Mutations in a nanobody directed at a TfoX N-terminal domain protein

The target is a TfoX N-terminal domain-containing protein from Alphaproteobacteria. Its site consists mainly of strands and loops, where methionines and aromatic side chains lie among arginines and lysines.

Target sequence: MAQHNEFAEHAHDMLAAVGAPFDSGTHLRRMCGGQGIFCDGVMFALIADDMLYMKVDAETKQDFLDAGGLPFTYERSGKPREMSYVSLPDDANEDVDALRPWAHKALAVTNRAQARKPARKESRKR

Starting nanobody sequence: EVQLVESGGGLVQTGGSLRLSCTASGSISSFFSMGWYRQVPGTQYELVAGIMSDGRTEYEDSVKGRFTISRDNAKNTLYLQMNSLKPEDTGMYYCAGMLFPDGELSWGQGTQVTVSS

Here is the predicted structure of the unmutated complex.
Amino acid sequence: MAQHNEFAEHAHDMLAAVGAPFDSGTHLRRMCGGQGIFCDGVMFALIADDMLYMKVDAETKQDFLDAGGLPFTYERSGKPREMSYVSLPDDANEDVDALRPWAHKALAVTNRAQARKPARKESRKR
Amino acid sequence: EVQLVESGGGLVQTGGSLRLSCTASGSISSFFSMGWYRQVPGTQYELVAGIMSDGRTEYEDSVKGRFTISRDNAKNTLYLQMNSLKPEDTGMYYCAGMLFPDGELSWGQGTQVTVSS
Repeated sequence: MAQHNEFAEHAHDMLAAVGAPFDSGTHLRRMCGGQGIFCDGVMFALIADDMLYMKVDAETKQDFLDAGGLPFTYERSGKPREMSYVSLPDDANEDVDALRPWAHKALAVTNRAQARKPARKESRKR
Repeated sequence: EVQLVESGGGLVQTGGSLRLSCTASGSISSFFSMGWYRQVPGTQYELVAGIMSDGRTEYEDSVKGRFTISRDNAKNTLYLQMNSLKPEDTGMYYCAGMLFPDGELSWGQGTQVTVSS
């Protein structure tokens, strides 16, 4: 039996309680070093060491930092490096209403990233 | 962006071995973590083996002692050595990694592994 992580179950339940689109689209996937949290197949959050981190970009990162979030960091080649994920403010981990705006900010980051990808070329119309 | 291409899948008898390769279009040091995932039709993807940038590895319980993940930075290639294969190991195997710093996931197209009884 895989080791059950109570923190990850709580995080999943909290995100589902936020409402659409998280209530039907949220799933966790084990990844090396932690778990990824996906909405409709796109990763918007991750869990490492019982901490929930939300995906950020240039538009949202400072909002998380101003609220007391800490960047997700790891060591690469002996030096600390930051990923574009920041932890939630303390109150958002236990309060769905507090969590909701942060979850939507993270999802918006994924939507902006998708919009920046080159569109597939359309088939020529007849 | 970094593309991943898997190879080395195929048909093998129970007890046999295969070595999967995953070649990156850029430096594999650009990944925070990399791993092999498998999907049996009708199931979710599961992490089979993973390796972090600091060298730590993780294995799914059912493959421990049989599978070994490794990488060769000079060849920009991730490997999965699969020994003592069982029919339950049959599935599509994907190489994937999380890119630094944006945390984007890059997935390969998959390579089929089929283990006959």

Numbering is sequential along each chain and follows no antibody scheme. Initially, the binder's CDR1 meets target Phe72, Tyr74 and Arg76, CDR2 covers the target loop at Cys32, and CDR3 reaches target Met43, Lys55 and Met83. All structures and mutation effects come from a model's prediction of the interface, and none is measured. Each mutant is made from and compared with the best design so far, called the reference.

Following Leu99Trp and Asp102Gln in CDR3, the target is predicted to be bound about as well as by the starting design. Binder Leu99 only grazes target Met83, and tryptophan finds no lasting partner. Glutamine, like the aspartate, stays at the fringe of target Lys55, Ser84 and Tyr85. Neither mutation is kept.

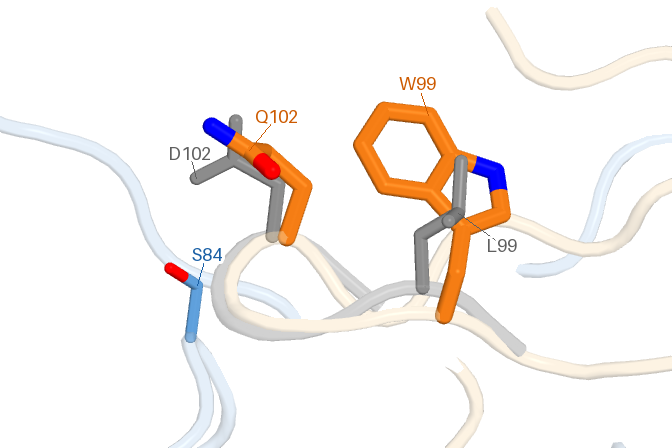
Asp102Gln and Leu99Trp with target Ser84; old side chains are gray, new ones orange and target residues blue. Here and below, any dashes link polar atoms that lie close in one sampled model; the text goes by what most predictions agree on, which may be fewer bonds.

If Ile51Thr in CDR2 and Met98Leu in CDR3 are introduced, binding is expected to improve. Leucine retains the methionine's packing against target Met43 and Met83 and adds Met31. Binder position 51 remains marginal, while binder Ser33 gains a hydrogen bond to the target Cys32 backbone. Branched leucine may fit the methionine cluster better, although the mutations are not tested separately. This mutant becomes the reference.

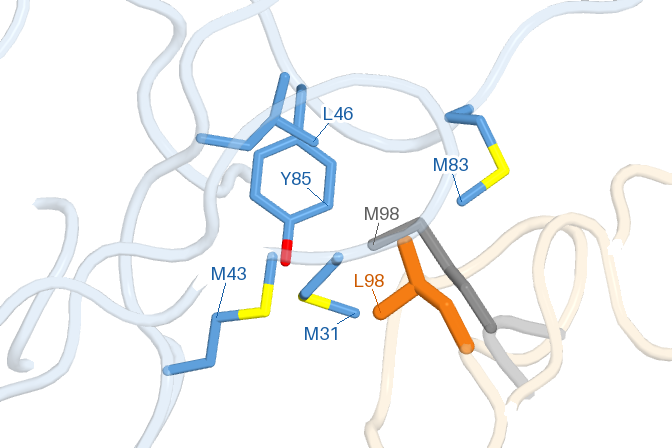
Met98Leu with target Met31, Met43 and Met83.

The pair Tyr59Phe and Leu105Ile is neutral for predicted binding. Either ring at binder position 59 merely brushes target Arg30. In CDR3, isoleucine exchanges the leucine's contact with target Phe38 for Met31 and Met43, apparently an even trade of nonpolar surfaces. The reference stands.

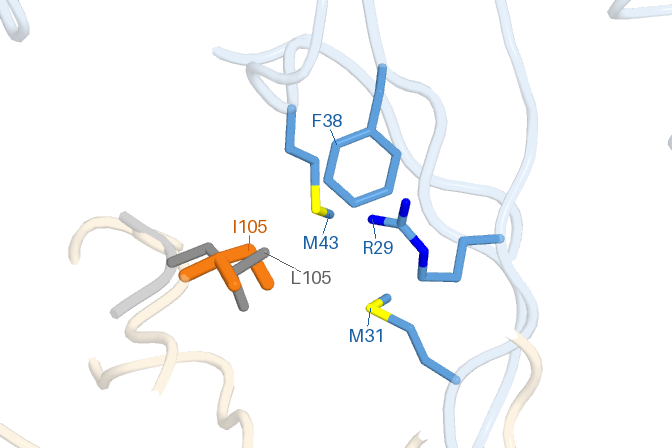
Leu105Ile with target Met31, Phe38 and Met43.

After Leu99Met, modelled binding matches that of the reference. Both side chains only skim target Met83, which suggests that this CDR3 position contributes little. Leucine stays.

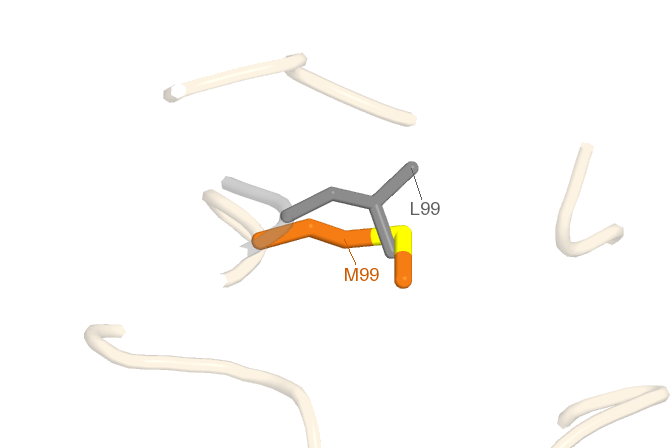
Leu99Met, with no target residue near enough to draw.

If Gly103Glu is made in CDR3, binding is predicted to weaken. The glycine backbone hydrogen-bonds to target Tyr85, whereas glutamate rests against that ring and forms a salt bridge with target Lys55. However, binder Pro101 loses its backbone hydrogen bonds to target Ser84, and binder Phe100 leaves target Arg81. Accommodating the charge may disturb the loop more than the salt bridge repays. Glycine is retained.

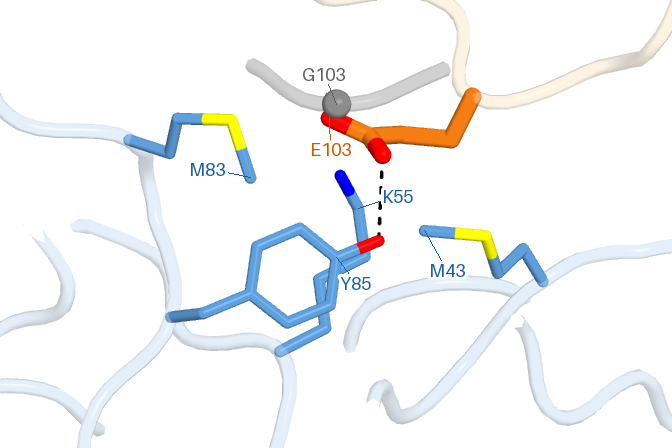
Gly103Glu with target Lys55, Met83 and Tyr85.

Together, Phe32Tyr and Gly103Phe amount to no real change in computed binding. In CDR1, tyrosine keeps target Phe72 and Tyr74 but gives up Met83. The new phenylalanine lies against target Met43, Leu46, Phe72, Met83 and Tyr85, while binder Pro101 loses part of its hydrogen bonding to target Ser84. A large side chain thus fits at position 103, but gains and losses may cancel. Neither mutation is adopted.

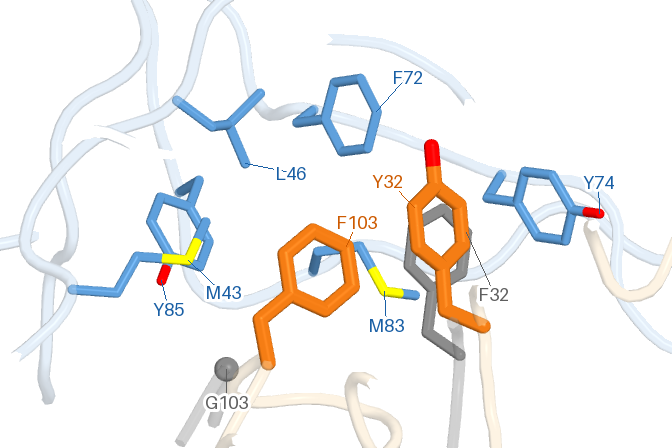
Gly103Phe and Phe32Tyr with target Phe72, Tyr74, Met83 and Tyr85.

Following Ser29Tyr and Glu58Val, predicted binding is far worse, and the mutant is discarded. In the reference, the binder Ser29 backbone hydrogen-bonds to target Arg76. Binder Glu58 forms a salt bridge with target Arg30, lies against Cys32 and hydrogen-bonds to the Gly33 backbone. Valine cannot supply those polar contacts, a plausible cause, but the mutant cannot be placed reliably on the target and the two effects are not separated.

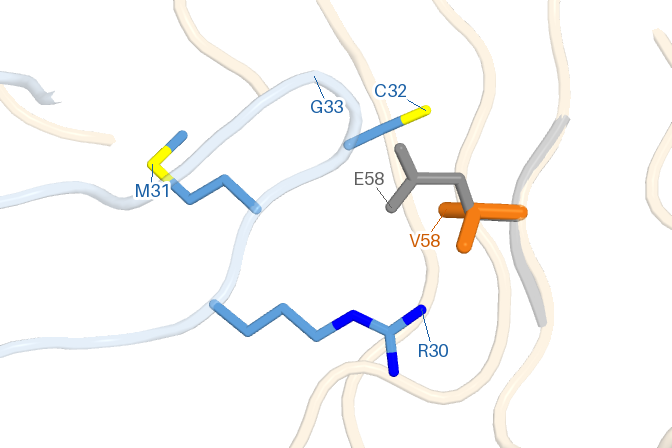
Glu58Val overlaid on the reference pose, with target Arg30, Cys32 and Gly33.

If Ser29Leu and Leu98Val are introduced, binding is expected to stay about the same. Binder position 29 still bonds to target Arg76 through its backbone, which needs no particular side chain. The shorter valine keeps target Met31 but loses Met43 and Met83. New hydrogen bonds, from binder Tyr37 to the target Arg30 backbone and binder Asp102 to target Ser84, may compensate. The reference is unchanged.

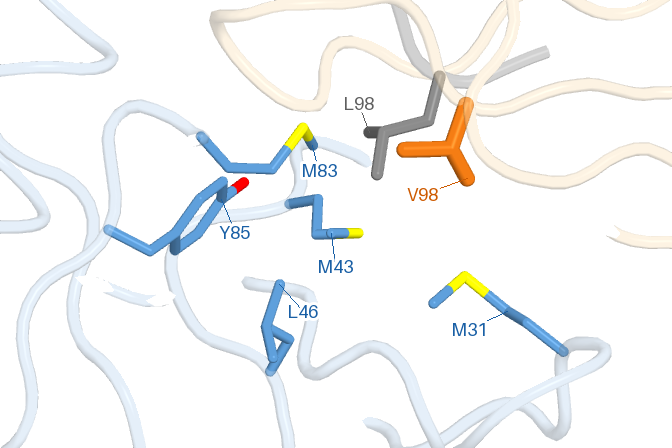
Leu98Val with target Met31, Met43 and Met83.

Ser29Trp with Ser53Trp is neither a gain nor a loss for modelled binding. The backbone bond from binder position 29 to target Arg76 persists. In CDR2, Trp53 extends the serine's contact with target Arg76 to Tyr74 and Glu75. Possibly offsetting this, binder Ser33 loses its bond to target Cys32, and binder Phe100 its contact with target Arg81. Both serines stay.

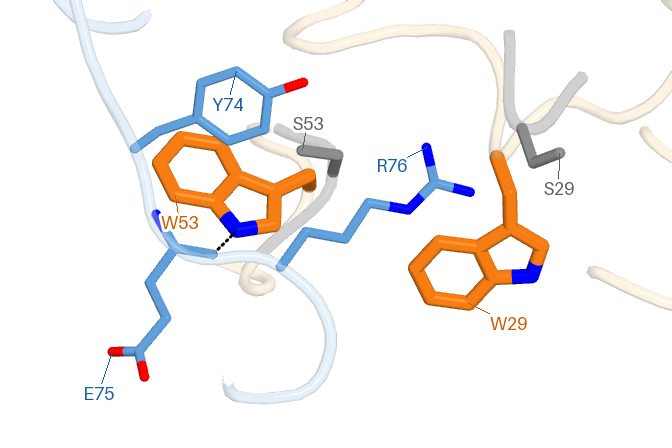
Ser53Trp and Ser29Trp with target Tyr74, Glu75 and Arg76.

After Met34Ile in CDR1 and Gly50Arg in CDR2, the target is predicted to be bound far more weakly. Both original residues lightly touch target Cys32, and the mutant yields no dependable arrangement of the complex. Arginine may crowd that loop or repel target Arg30, but the isoleucine could also contribute. The pair is rejected.

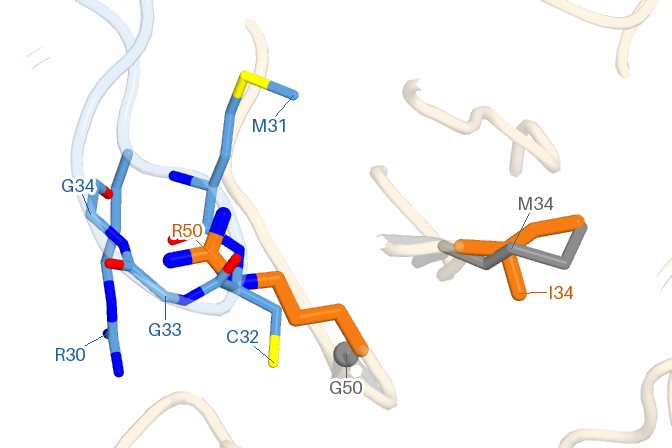
Gly50Arg and Met34Ile overlaid on the reference pose, with target Arg30 through Gly34.

If Phe100Ile is made in CDR3, computed binding improves. Phenylalanine lies against target Tyr74, Arg81 and Met83, and isoleucine against Tyr74 and Arg76. The binder Asp102 backbone gains a hydrogen bond to target Lys55, while binder Ser33 loses its bond to target Cys32. The smaller nonpolar side chain may let the loop settle better, though the contacts alone do not establish this. The mutant becomes the reference.

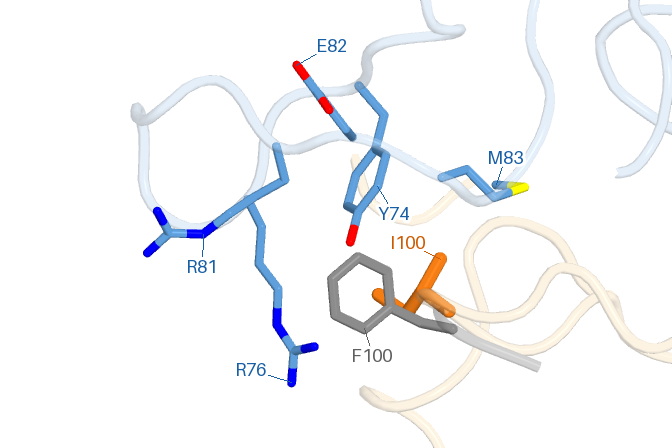
Phe100Ile with target Tyr74, Arg76, Arg81 and Met83.

Glu104Asp in CDR3 makes little difference to predicted binding. In this reference the glutamate is only loosely near target Lys55 and Lys117. Aspartate forms a salt bridge with Lys55, but binder Gly103 loses its backbone bond to that lysine, perhaps an equal exchange. Glutamate is retained.

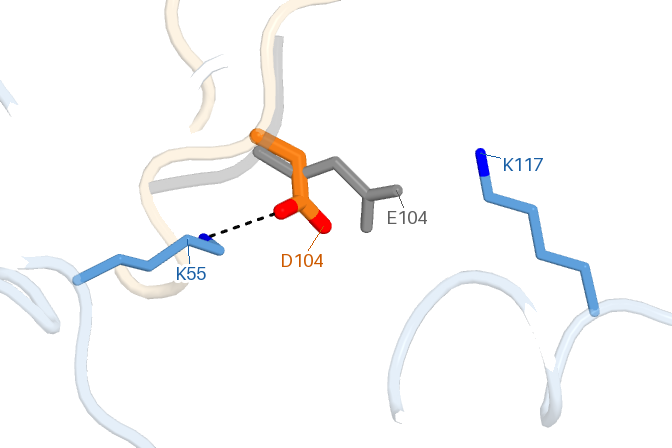
Glu104Asp with target Lys55 and Lys117.

Following Met52Ser and Asp102Lys, the target is expected to be bound about as well as before. Serine gives up the methionine's packing against target Cys32 and Gly33, while binder Tyr37 and Tyr59 gain hydrogen bonds to target Arg30. Binder position 102 holds target Lys55 through its backbone, which may explain why charge reversal is tolerated. Neither mutation is kept.

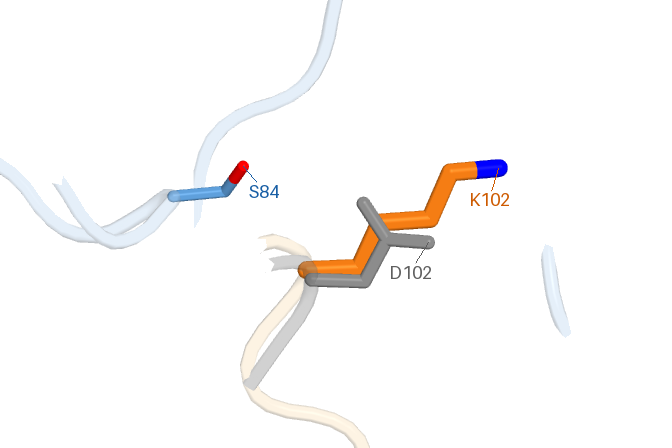
Asp102Lys with target Ser84.

If Phe32Tyr is introduced alone, modelled binding stays level. Either ring contacts target Phe72, Tyr74 and Met83, and the added hydroxyl finds no hydrogen-bond partner on the target. The reference stands.

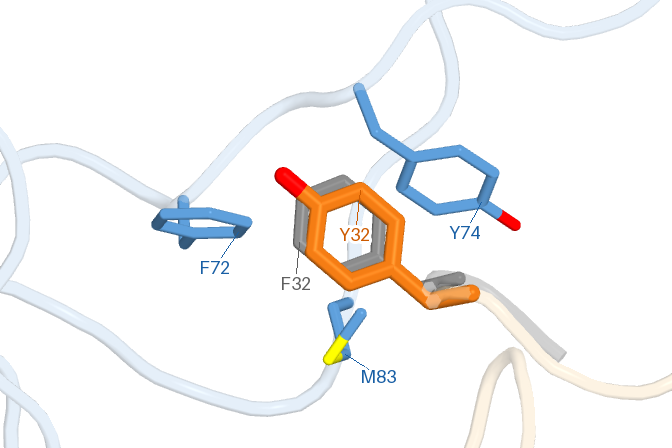
Phe32Tyr with target Phe72, Tyr74 and Met83.

The CDR1 pair Ser30Asp and Phe32Leu is a predicted gain for binding. The serine has no stable target contact, whereas aspartate forms a salt bridge with target Arg76. Leucine preserves the packing against target Phe72, Tyr74 and Met83, so this patch does not require a ring. Binder Ser33 and Tyr37 gain hydrogen bonds to the target backbone at Cys32 and Arg30, respectively. The new charge pair plausibly helps, but its share is not isolated. Both mutations are carried forward.

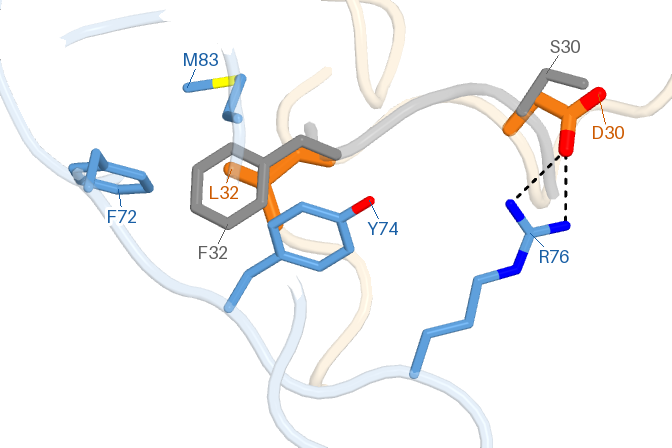
Phe32Leu and Ser30Asp with target Phe72, Tyr74, Arg76 and Met83.

After Arg56Tyr and Ile100Val, computed binding is comparable to that of the reference. Tyrosine settles against target Cys32, which the arginine only grazes, and valine keeps target Tyr74 while adding Met83. Binder Glu58, however, loses its hydrogen bond to target Gly33, which may cancel the extra packing. The pair is not adopted.

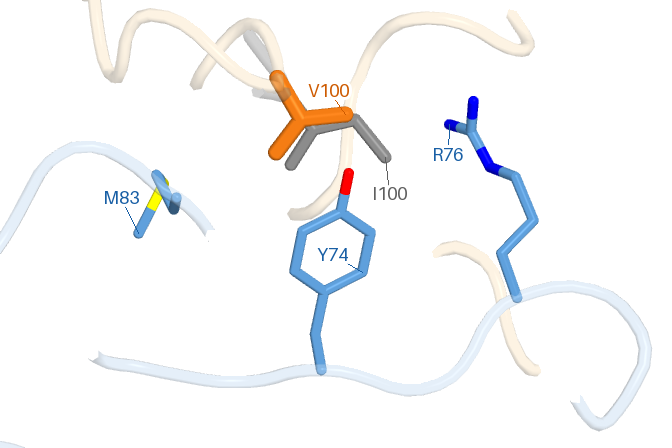
Ile100Val with target Tyr74, Arg76 and Met83.

If Tyr59Leu and Asp102Tyr are introduced, binding is predicted to remain similar. Binder position 59 loses a marginal contact with target Arg30, and position 102 keeps its backbone bond to target Lys55. Binder Tyr45 leaves target Arg29 and Arg126, and binder Pro101 loses some bonding to target Ser84. The contacts do not explain why this costs so little. The reference is retained.

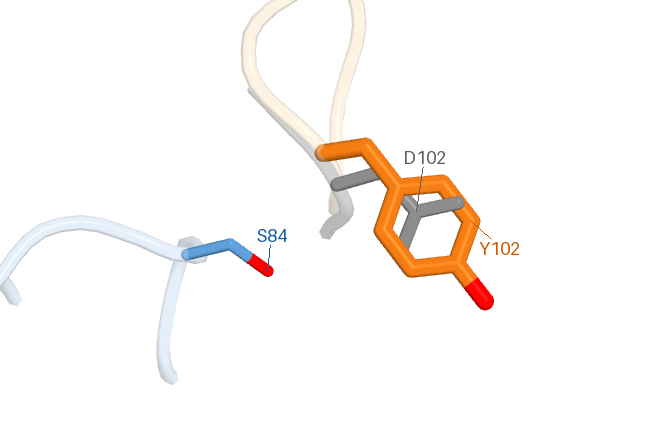
Asp102Tyr with target Ser84.

The best design overall carries Ser30Asp, Phe32Leu, Ile51Thr, Met98Leu and Phe100Ile. It is predicted to bind far better than the starting nanobody, and its interface is modelled with confidence.

Final sequence: EVQLVESGGGLVQTGGSLRLSCTASGSISDFLSMGWYRQVPGTQYELVAGTMSDGRTEYEDSVKGRFTISRDNAKNTLYLQMNSLKPEDTGMYYCAGLLIPDGELSWGQGTQVTVSS

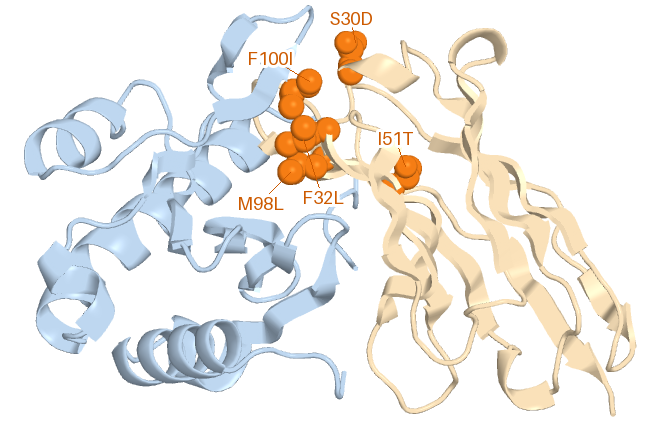
The final complex, with the target pale blue, the binder pale orange and the mutated side chains as orange spheres.

Against this target, the predictions favor medium-sized aliphatic side chains on the nonpolar patches: binder Leu98 against target Met31, Met43 and Met83, binder Leu32 against target Phe72, Tyr74 and Met83, and binder Ile100 against target Tyr74. Around these they favor acidic residues, pairing binder Asp30 with target Arg76, binder Glu58 with target Arg30, and binder Glu104 with target Lys55 and Lys117. The binder backbone at positions 101 to 103 bonds to target Ser84, Lys55 and Tyr85, and framework aromatics cover target Arg29.

Extra bulk at binder positions 53, 99 and 102 brings no predicted benefit in the combinations tried. The predictions disfavor glutamate at binder position 103 and, much more strongly, the pairs that remove Glu58 or replace Gly50 with arginine, which suggests preserving the CDR2 acid and glycine that face the target's Cys32 loop.